# Nanobody substitutions against a DUF4326 domain-containing protein

The target was a DUF4326 domain-containing protein.

Target sequence: MGKVVNLYKEPYDVYIGRPGKGQTGYFGNPITVGKPCPLCNQTHNLSDTLICYERYLRNRIETDERFRLAVKSLQDKTLGCFCKPKPCHGDVLLTVAGELNDHS

Starting nanobody (numbered sequentially, without an antibody scheme): EVQLQASGGGLVQPGGSLRLSCAASGITVSILLTSWYRQAPGKQREVVATIFSNGGTEYQDSVEGRFTISRDMAKNTVYLQMNSLKPEDTAVYFCNALALLGRVEDYWGQGTQVTVSS

Here is the predicted structure of the unmutated complex.
Amino acid sequence: MGKVVNLYKEPYDVYIGRPGKGQTGYFGNPITVGKPCPLCNQTHNLSDTLICYERYLRNRIETDERFRLAVKSLQDKTLGCFCKPKPCHGDVLLTVAGELNDHS
Amino acid sequence: EVQLQASGGGLVQPGGSLRLSCAASGITVSILLTSWYRQAPGKQREVVATIFSNGGTEYQDSVEGRFTISRDMAKNTVYLQMNSLKPEDTAVYFCNALALLGRVEDYWGQGTQVTVSS
Repeated sequence: MGKVVNLYKEPYDVYIGRPGKGQTGYFGNPITVGKPCPLCNQTHNLSDTLICYERYLRNRIETDERFRLAVKSLQDKTLGCFCKPKPCHGDVLLTVAGELNDHS
Repeated sequence: EVQLQASGGGLVQPGGSLRLSCAASGITVSILLTSWYRQAPGKQREVVATIFSNGGTEYQDSVEGRFTISRDMAKNTVYLQMNSLKPEDTAVYFCNALALLGRVEDYWGQGTQVTVSS
């Protein structure tokens, strides 16, 4: 089973943060706590941000087959982000990746 | 520099077979998510077969049972064996590889034409 780690504290396989420092941000969360959400234009606390992120993620999976395959491949990977130990979009990624592998 | 070289296309009669090859250089196929895509004239590019880094495979419903994706680690090559070919399989076929270790990087090979004609 995959896991999400703080990339400053543990080794990781796949970067899931936002763009920067040579990273493309392919799996990054575009929704920022405390700022207007690009999907619904409302300002979110952390839990609402993750709810909206899940909607974003599932829509992208439905409309972008390459992205769906990429998310499916994350199931057995260690994902690196800056957010842990707080809840983060990596937890949503792993949940959805598990679902994709259960339905194949 | 990472490169993908697709080959093996051609003209075949319905019911025939072809094997496509996607030879990789500059990166090891064992760490890639590799897919074969196809694009018929006037249509959107679609994925037909995928092999994951762990060796698992996934196929589009219309080709499952007829196409087989595989890889040869010694030759650093991913193959698509296409059997029982139908006219609707006519398309340009592309190989795509996604590297996930550390950075997420996406690579495409040049297309190879497959024509299944009556």

All structures and binding effects described here were computed, and none was measured in a laboratory.

## CDR3 and its neighbours

Step 1 combined Phe52Leu in the binder's CDR2 with Leu100Ile and Leu101Ile in CDR3, and scored below the starting design, which remained the reference (the best design so far). Phe52 had rested against target Lys72 and Ser73, Leu100 against target Phe27, and Leu101 against target Asp13. The variant could not be placed reliably, so a poorer fit from the missing ring or the altered branching was only a possibility.

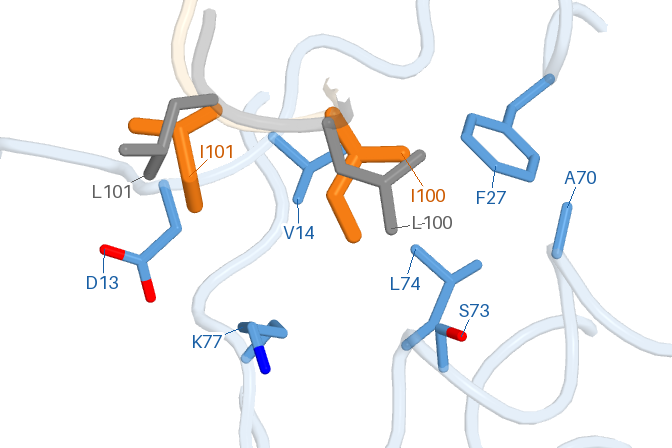
Leu100Ile and Leu101Ile near target Asp13 and Phe27, with old side chains in gray, new ones in orange and target residues in blue. The close-ups each come from a single predicted structure, whose polar contacts are dashed; the discussion ignores those that don't recur across predictions.

Step 2, Thr28Pro in CDR1 with Arg103Thr in CDR3, was predicted to be tolerated, scoring about level with the reference, and was not kept. Position 28 made no lasting contact either way. Arg103 had hydrogen-bonded to the backbone of target Gly22, whereas threonine only grazed Gly22 and Gln23. Framework Trp108 also left target Arg66, suggesting that neither interaction was essential.

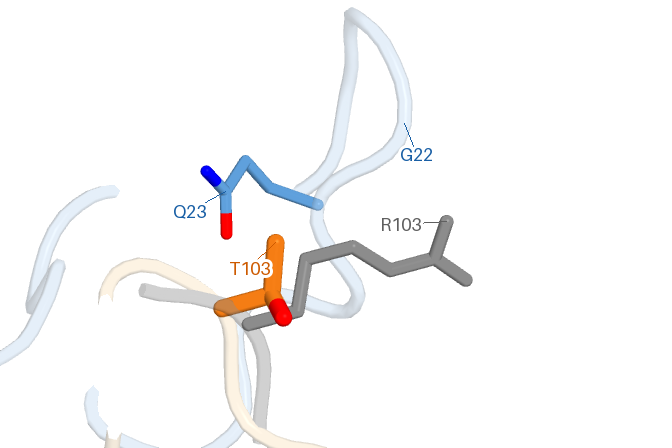
Arg103Thr beside target Gly22 and Gln23.

Step 3 introduced Thr50His in CDR2 with Leu100Val and Val104Leu in CDR3, and came out behind in the prediction. In the reference, Thr50 lay against Leu69 on a target helix, while Leu100 and Val104 shared target Phe27, with Val104 also reaching Tyr26. Larger residues at 50 and 104 may have crowded these surfaces, but there was no dependable model of the complex to show it.

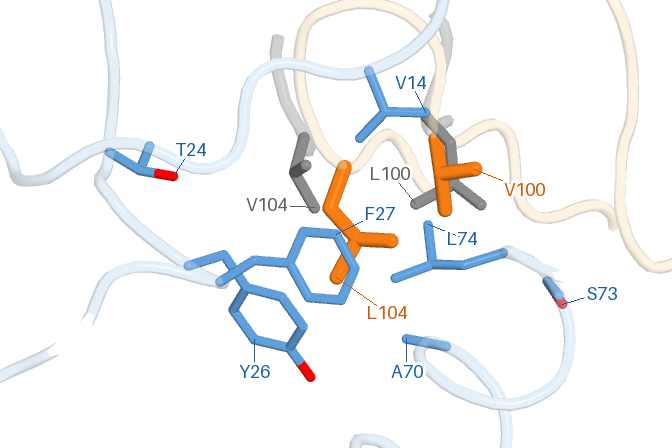
Val104Leu and Leu100Val with target Val14, Tyr26 and Phe27.

In step 4, Leu33Tyr in CDR1 with Leu98Ile and Leu101Lys in CDR3 gave a far poorer predicted binder. The original leucines had touched target Leu69, Ala70 and Asp13, respectively. The new binding geometry was uncertain, although a tyrosine ring could plausibly have been too bulky beside the helix.

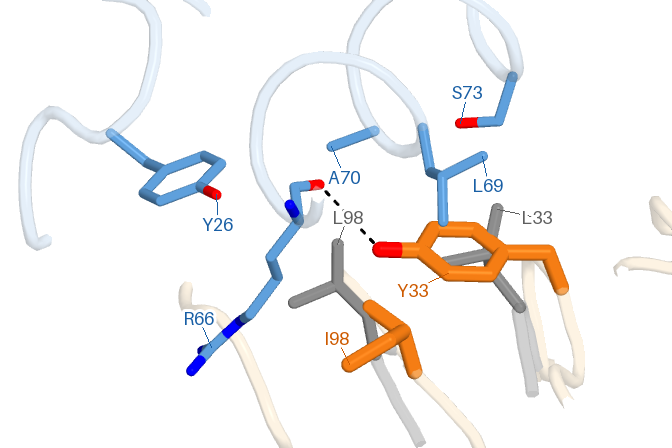
Leu33Tyr and Leu98Ile facing target Arg66, Leu69 and Ala70.

Step 5 made Leu100Val, Gly102Arg and Asp106Glu, all in CDR3, and was predicted to be advantageous. Val100 kept the contact with target Phe27, reached Val14 and formed a backbone hydrogen bond to Lys77. Arg102 preserved glycine's backbone pairing with target Asp13 and Tyr15, adding packing and a hydrogen bond with Tyr12 and a backbone hydrogen bond to Gln23. The longer Glu106 retained the salt bridge to target Arg66 and also packed against it.

Together these gains apparently outweighed a lost hydrogen bond between binder Ser53 and target Lys77. All three substitutions entered the reference.

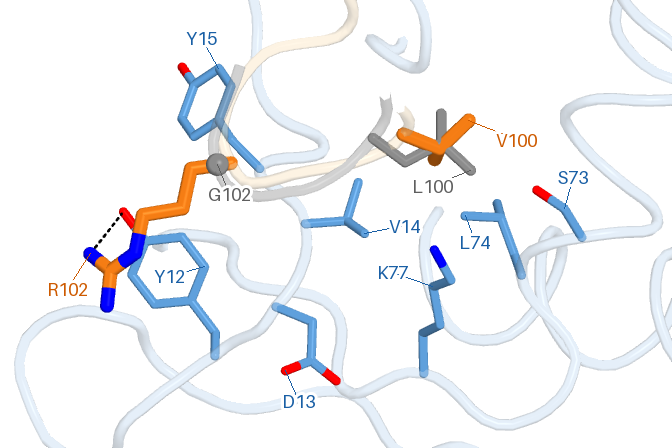
Gly102Arg and Leu100Val along target Tyr12 to Tyr15 and Lys77.

## CDR1 and the target helix

Step 6 put Leu33Tyr and Ser35Arg into CDR1 alongside Leu101Lys, and scored far below the new reference. Leu33 had packed against target Leu69, which Ser35 only brushed, and Leu101 had sat loosely by target Asp13 to Tyr15. No reliable complex emerged. Leu33Tyr and Leu101Lys had now shared two large losses, casting suspicion on the pair without separating them.

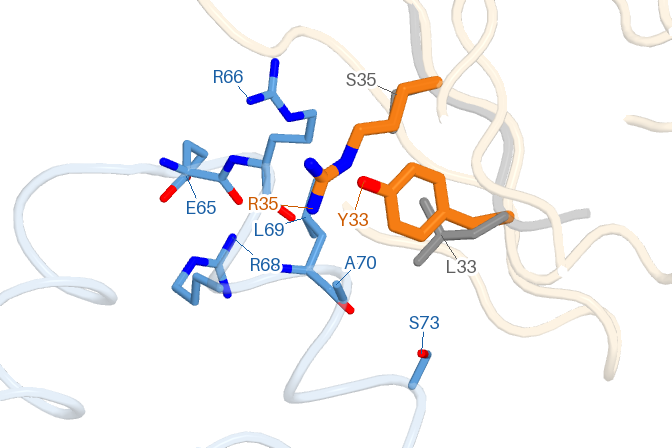
Leu33Tyr and Ser35Arg near target Arg66 and Leu69, with the variant laid onto the earlier design's pose.

Step 7, with Ser35Tyr, Leu98Ile and Arg102Tyr, was inferior by the score. Tyr35 gained packing against target Arg66 and Leu69, but Ile98 only skimmed target Ala70, where leucine had packed. Tyr102 still lay against target Tyr12, yet lost the hydrogen bond to it and the backbone pairing with Tyr15. Loosening CDR3 probably cost more than the added helix contact returned.

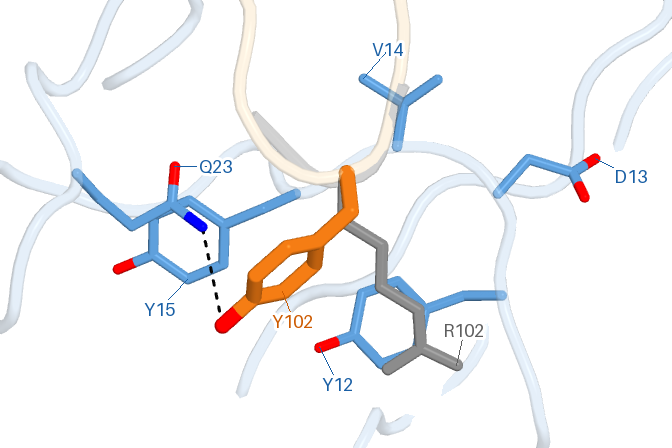
Arg102Tyr beside target Tyr12, Asp13, Tyr15 and Gln23.

Ser35Lys, Phe52Leu and Val100Ser made up step 8, which was predicted to be severely damaging. Phe52 had covered target Leu69, Lys72 and Ser73, and Val100 had met target Val14 and Phe27. The variant had no trustworthy placement, but polar serine seemed a poor partner for that last, hydrophobic pair.

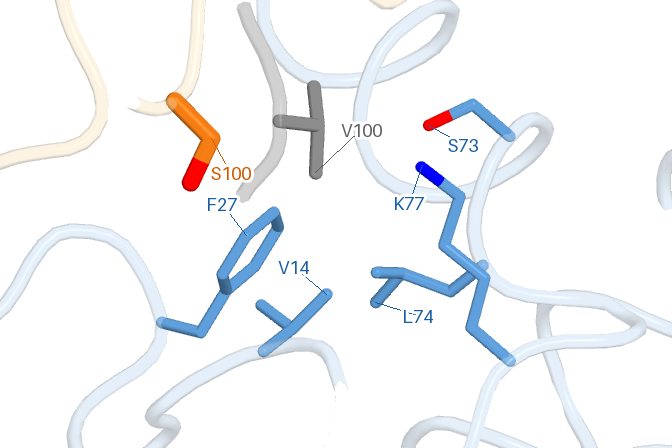
Val100Ser near target Val14, Phe27 and Lys77, with the variant superimposed on the earlier design's pose.

Step 9 tried Leu33Gln, Val100Ala and Arg103Asn, and came out far behind in the prediction. The replaced residues had packed against target Leu69, the Val14 and Phe27 patch, and Gln23, respectively. Their successors' contacts could not be established. Since position 103 had accepted a small polar residue in step 2, reduced hydrophobic packing at 33 or 100 was the likelier cause.

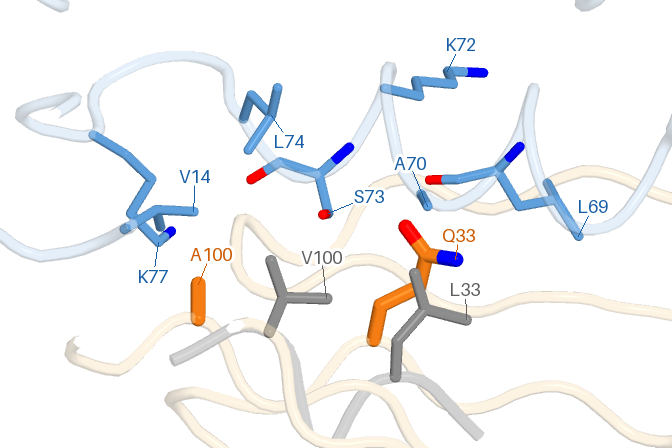
Val100Ala and Leu33Gln with target Val14, Leu69 and Ser73.

Step 10 brought together Leu33Ile, Ser53Asp in CDR2 and Arg103Thr, and scored above the reference. The packing at position 33 moved from target Leu69 to Ser73, a turn along the helix. Asp53 formed a salt bridge with target Lys77, which serine had hardly reached, and Val100 picked up target Ala70. Thr103 gave up arginine's packing against target Gln23. The new charge pair was a plausible source of the gain, though it was not tested alone. All three substitutions were carried forward.

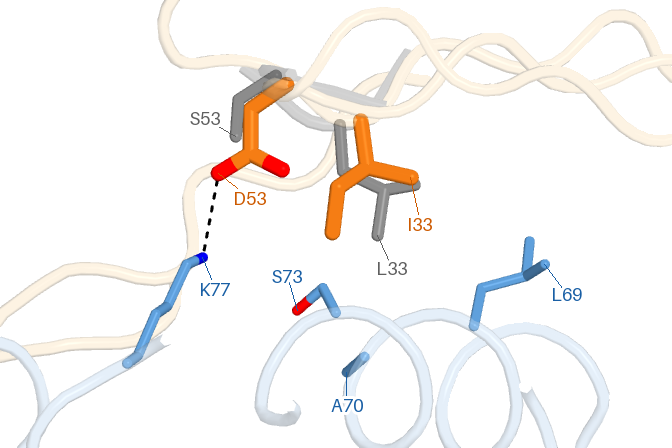
Leu33Ile and Ser53Asp facing target Leu69, Ser73 and Lys77.

## The target's aromatic loops and Lys77

Step 11 applied Val100Leu, Arg102Lys and Thr103Arg, giving a poorer predicted binder. Leu100 held target Phe27 and Ala70 but lost Val14 and the backbone hydrogen bond to Lys77. Lys102 stayed against target Tyr12 without the backbone pairing to Asp13, and binder Leu98 came away from target Arg66. Arg103, like threonine, made only glancing contact. Even these conservative swaps seemed to disturb how the CDR3 backbone sat.

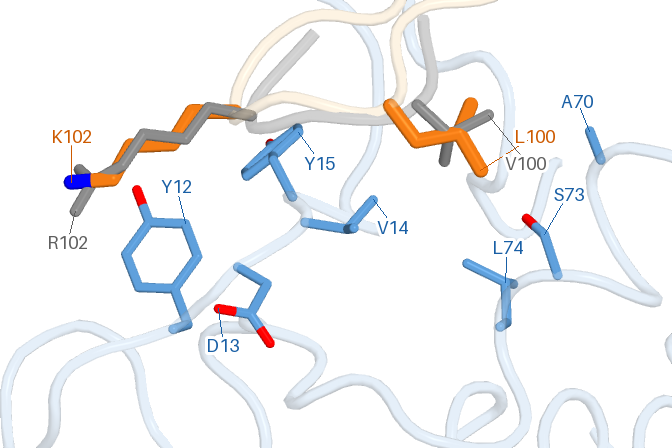
Val100Leu and Arg102Lys with target Tyr12, Asp13, Val14 and Ala70.

In step 12, Ile33Val, Asp53His and the CDR3 substitution Asn96Trp scored about the same as the reference, which stayed unchanged. Val33 had less hold on target Ser73. His53 exchanged the salt bridge for packing against target Ser73 and Lys77 and a hydrogen bond to Asp76. Trp96 lay against target Arg66 and Leu69, where asparagine had scarcely reached Arg66. Binder Leu98 also moved from target Arg66 to Ala70, which Val100 released. Gains and losses may have cancelled.

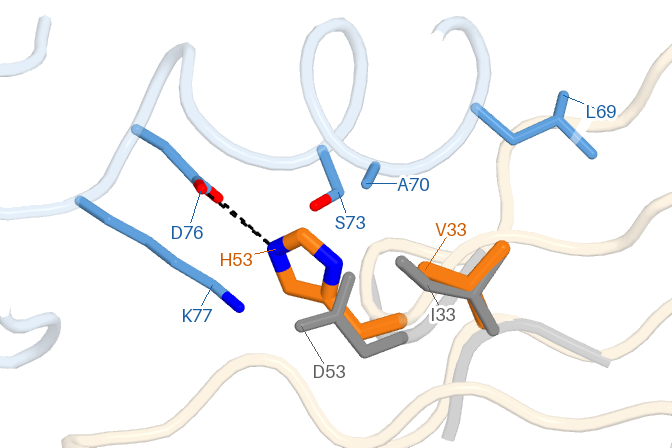
Asp53His and Ile33Val near target Ser73, Asp76 and Lys77.

Step 13 paired Val104Phe with Glu105Arg in CDR3 and was superior by the score. Phe104 packed against target Tyr26 alone, whereas valine had also touched Phe27. Binder Leu98 gained target Ala70, while Val100 traded Ala70 and its backbone hydrogen bond for packing against target Leu74 and Lys77. Aromatic contact and this resettling may have helped. Position 105 had no stable partner before or after, so contacts could not explain any effect of its charge reversal. Both substitutions joined the reference.

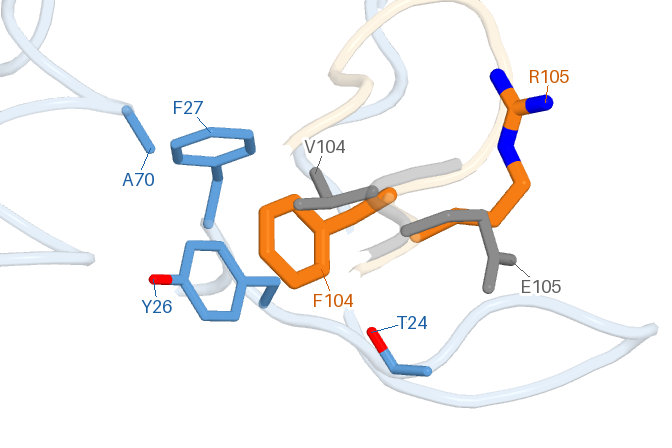
Val104Phe and Glu105Arg with target Tyr26, Phe27 and Ala70.

Step 14, Thr50Ser with Val100Ser, scored far below that reference. Thr50 had touched target Leu69, and Val100 had nestled among target Val14, Phe27, Leu74 and Lys77. The variant's position on the target was unresolved. Both substitutions removed nonpolar surface, and the result echoed step 8 in suggesting that serine did not suit position 100.

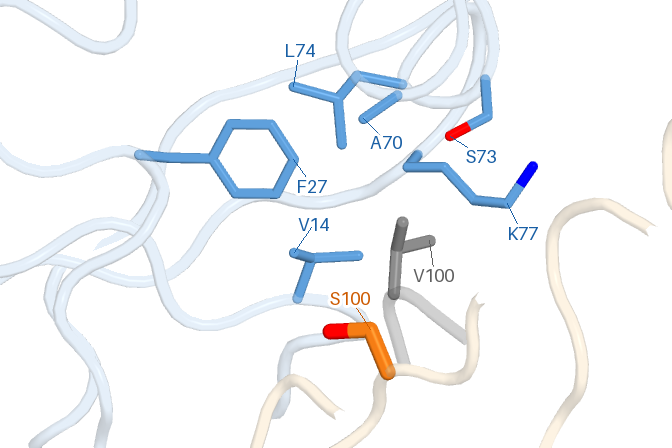
Val100Ser among target Val14, Phe27, Leu74 and Lys77.

Step 15 combined Ser35Arg, Arg102Lys and Phe104Val, and was predicted to be strongly damaging. Arg35 packed against target Leu69, and Val104 regained target Phe27. However, Lys102 lost the hydrogen bonds with target Tyr12, Tyr15 and Gln23, keeping only the Tyr12 packing and Asp13 pairing. Binder Val47, Leu98 and Val100 lost target Glu65, Ala70 and Leu74, respectively, although Val100 recovered Ala70 and its bond to Lys77. As in step 11, lysine appeared not to support the network that arginine did.

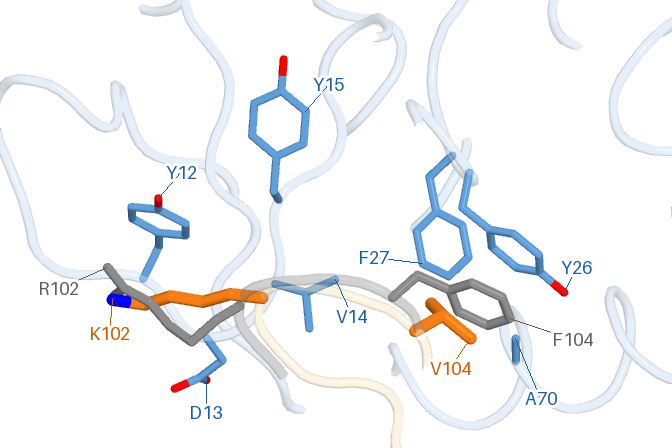
Arg102Lys and Phe104Val with target Tyr12, Tyr15, Tyr26 and Phe27.

## CDR2 and the charged side of the helix

Step 16 made Glu58Arg in CDR2 with Arg102Tyr and Phe104Tyr, producing a far poorer predicted binder. Glu58 had formed salt bridges with target Arg68 and Lys72, despite the like charge of nearby target Glu65, so arginine there was likely to be repelled by those partners. The other substitutions put the contacts around target Tyr12 and Tyr26 at risk. No convincing complex was available to distinguish these effects.

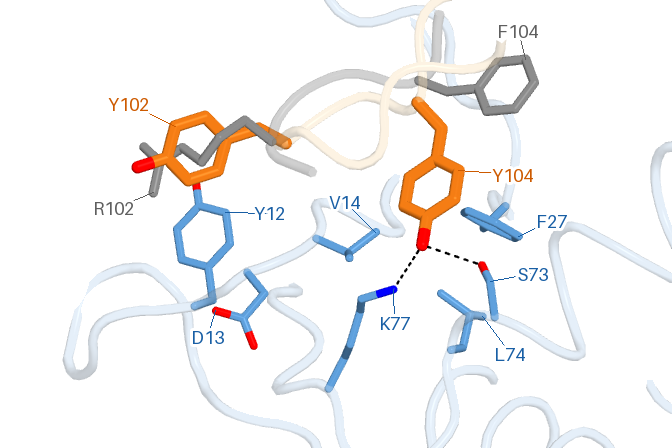
Phe104Tyr and Arg102Tyr with target Tyr12, Asp13 and Phe27.

With Ile33Leu, Glu58Asp and Asn96Phe, step 17 came out far behind in the prediction. Ile33 had packed against target Ser73, Asn96 had grazed target Arg66, and the variant could not be positioned with confidence. Leucine at 33 had served in earlier references, and an aromatic at 96 had been tolerated. That pointed tentatively to Asp58, which kept the charge but may have been too short for target Arg68 and Lys72.

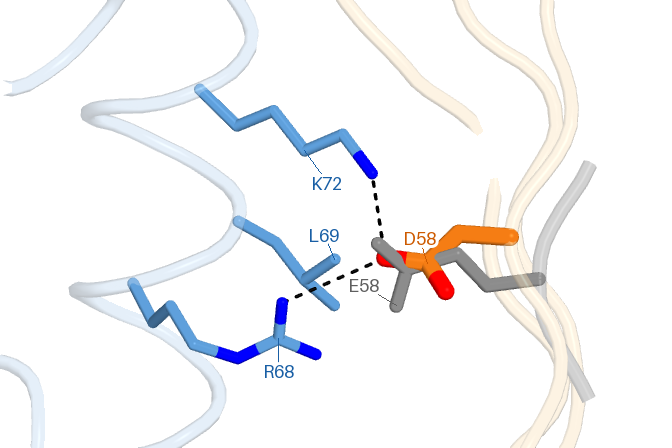
Glu58Asp beside target Arg68, Leu69 and Lys72.

Step 18 introduced Phe52Leu, Leu98Asp and Leu101Phe, and was far inferior by the score. Leu52 lost target Ser73, while Asp98 gave up target Ala70 and formed a salt bridge with Arg66. Phe101 extended beyond target Lys77 onto Val14, Phe27, Ser73 and Leu74. The binder shifted: Ile33 moved from target Ser73 to Leu69, Val47 left target Glu65, and Val100 exchanged target Leu74 for Tyr26 and Ala70. Phe101 may have competed for Val100's site, so that attractive local contacts came at the expense of the overall fit.

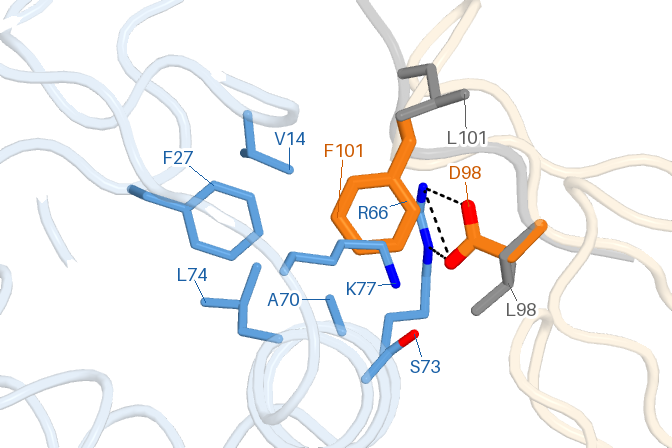
Leu101Phe and Leu98Asp near target Phe27, Arg66 and Leu74, with the old binder laid onto the new pose.

## The interface as a whole

The best design was the reference from step 13, a far better predicted binder than the start, with a confidently modelled interface. It carried Leu33Ile, Ser53Asp, Leu100Val, Gly102Arg, Arg103Thr, Val104Phe, Glu105Arg and Asp106Glu.

Final sequence: EVQLQASGGGLVQPGGSLRLSCAASGITVSILITSWYRQAPGKQREVVATIFDNGGTEYQDSVEGRFTISRDMAKNTVYLQMNSLKPEDTAVYFCNALAVLRTFREYWGQGTQVTVSS

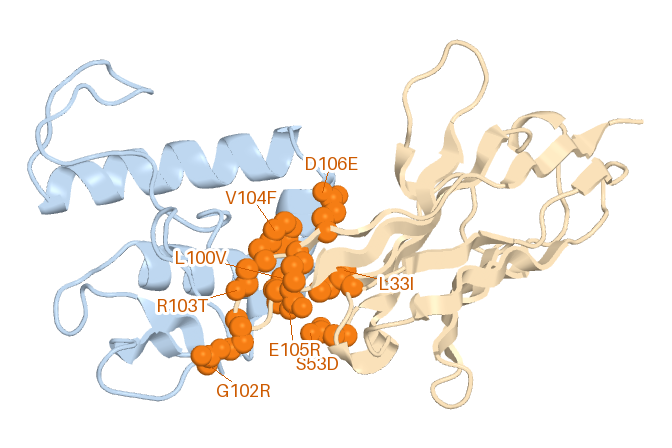
The final complex, with the target in pale blue, the binder in pale orange and side chains that differ from the start as orange spheres.

Because every step changed several residues, preferences at single positions remained inferences. In CDR3, the predictions favored compact, hydrophobic valine at 100 against target Val14, Phe27 and Leu74, and arginine at 102 lying on target Tyr12 with its backbone paired to Asp13 and Tyr15. Around these, they favored leucine at 98 by target Ala70, phenylalanine at 104 on target Tyr26, and glutamate at 106 opposite target Arg66.

Along the target helix, they favored packing from binder Ile33, Thr50 and Phe52, supported by framework Val47 and Trp108. Acidic side chains suited the nearby positive charges, with Asp53 meeting target Lys77 and Glu58 reaching target Arg68 and Lys72.

The choices to avoid, as judged by the predictions, were serine or alanine at 100, lysine or tyrosine at 102, leucine at 52, tyrosine or glutamine at 33, large residues at 35, replacements for the leucines at 98 and 101, and a shortened or reversed charge at 58. Extra contacts tended not to pay when they came with weaker CDR3 backbone pairing or a shifted binder.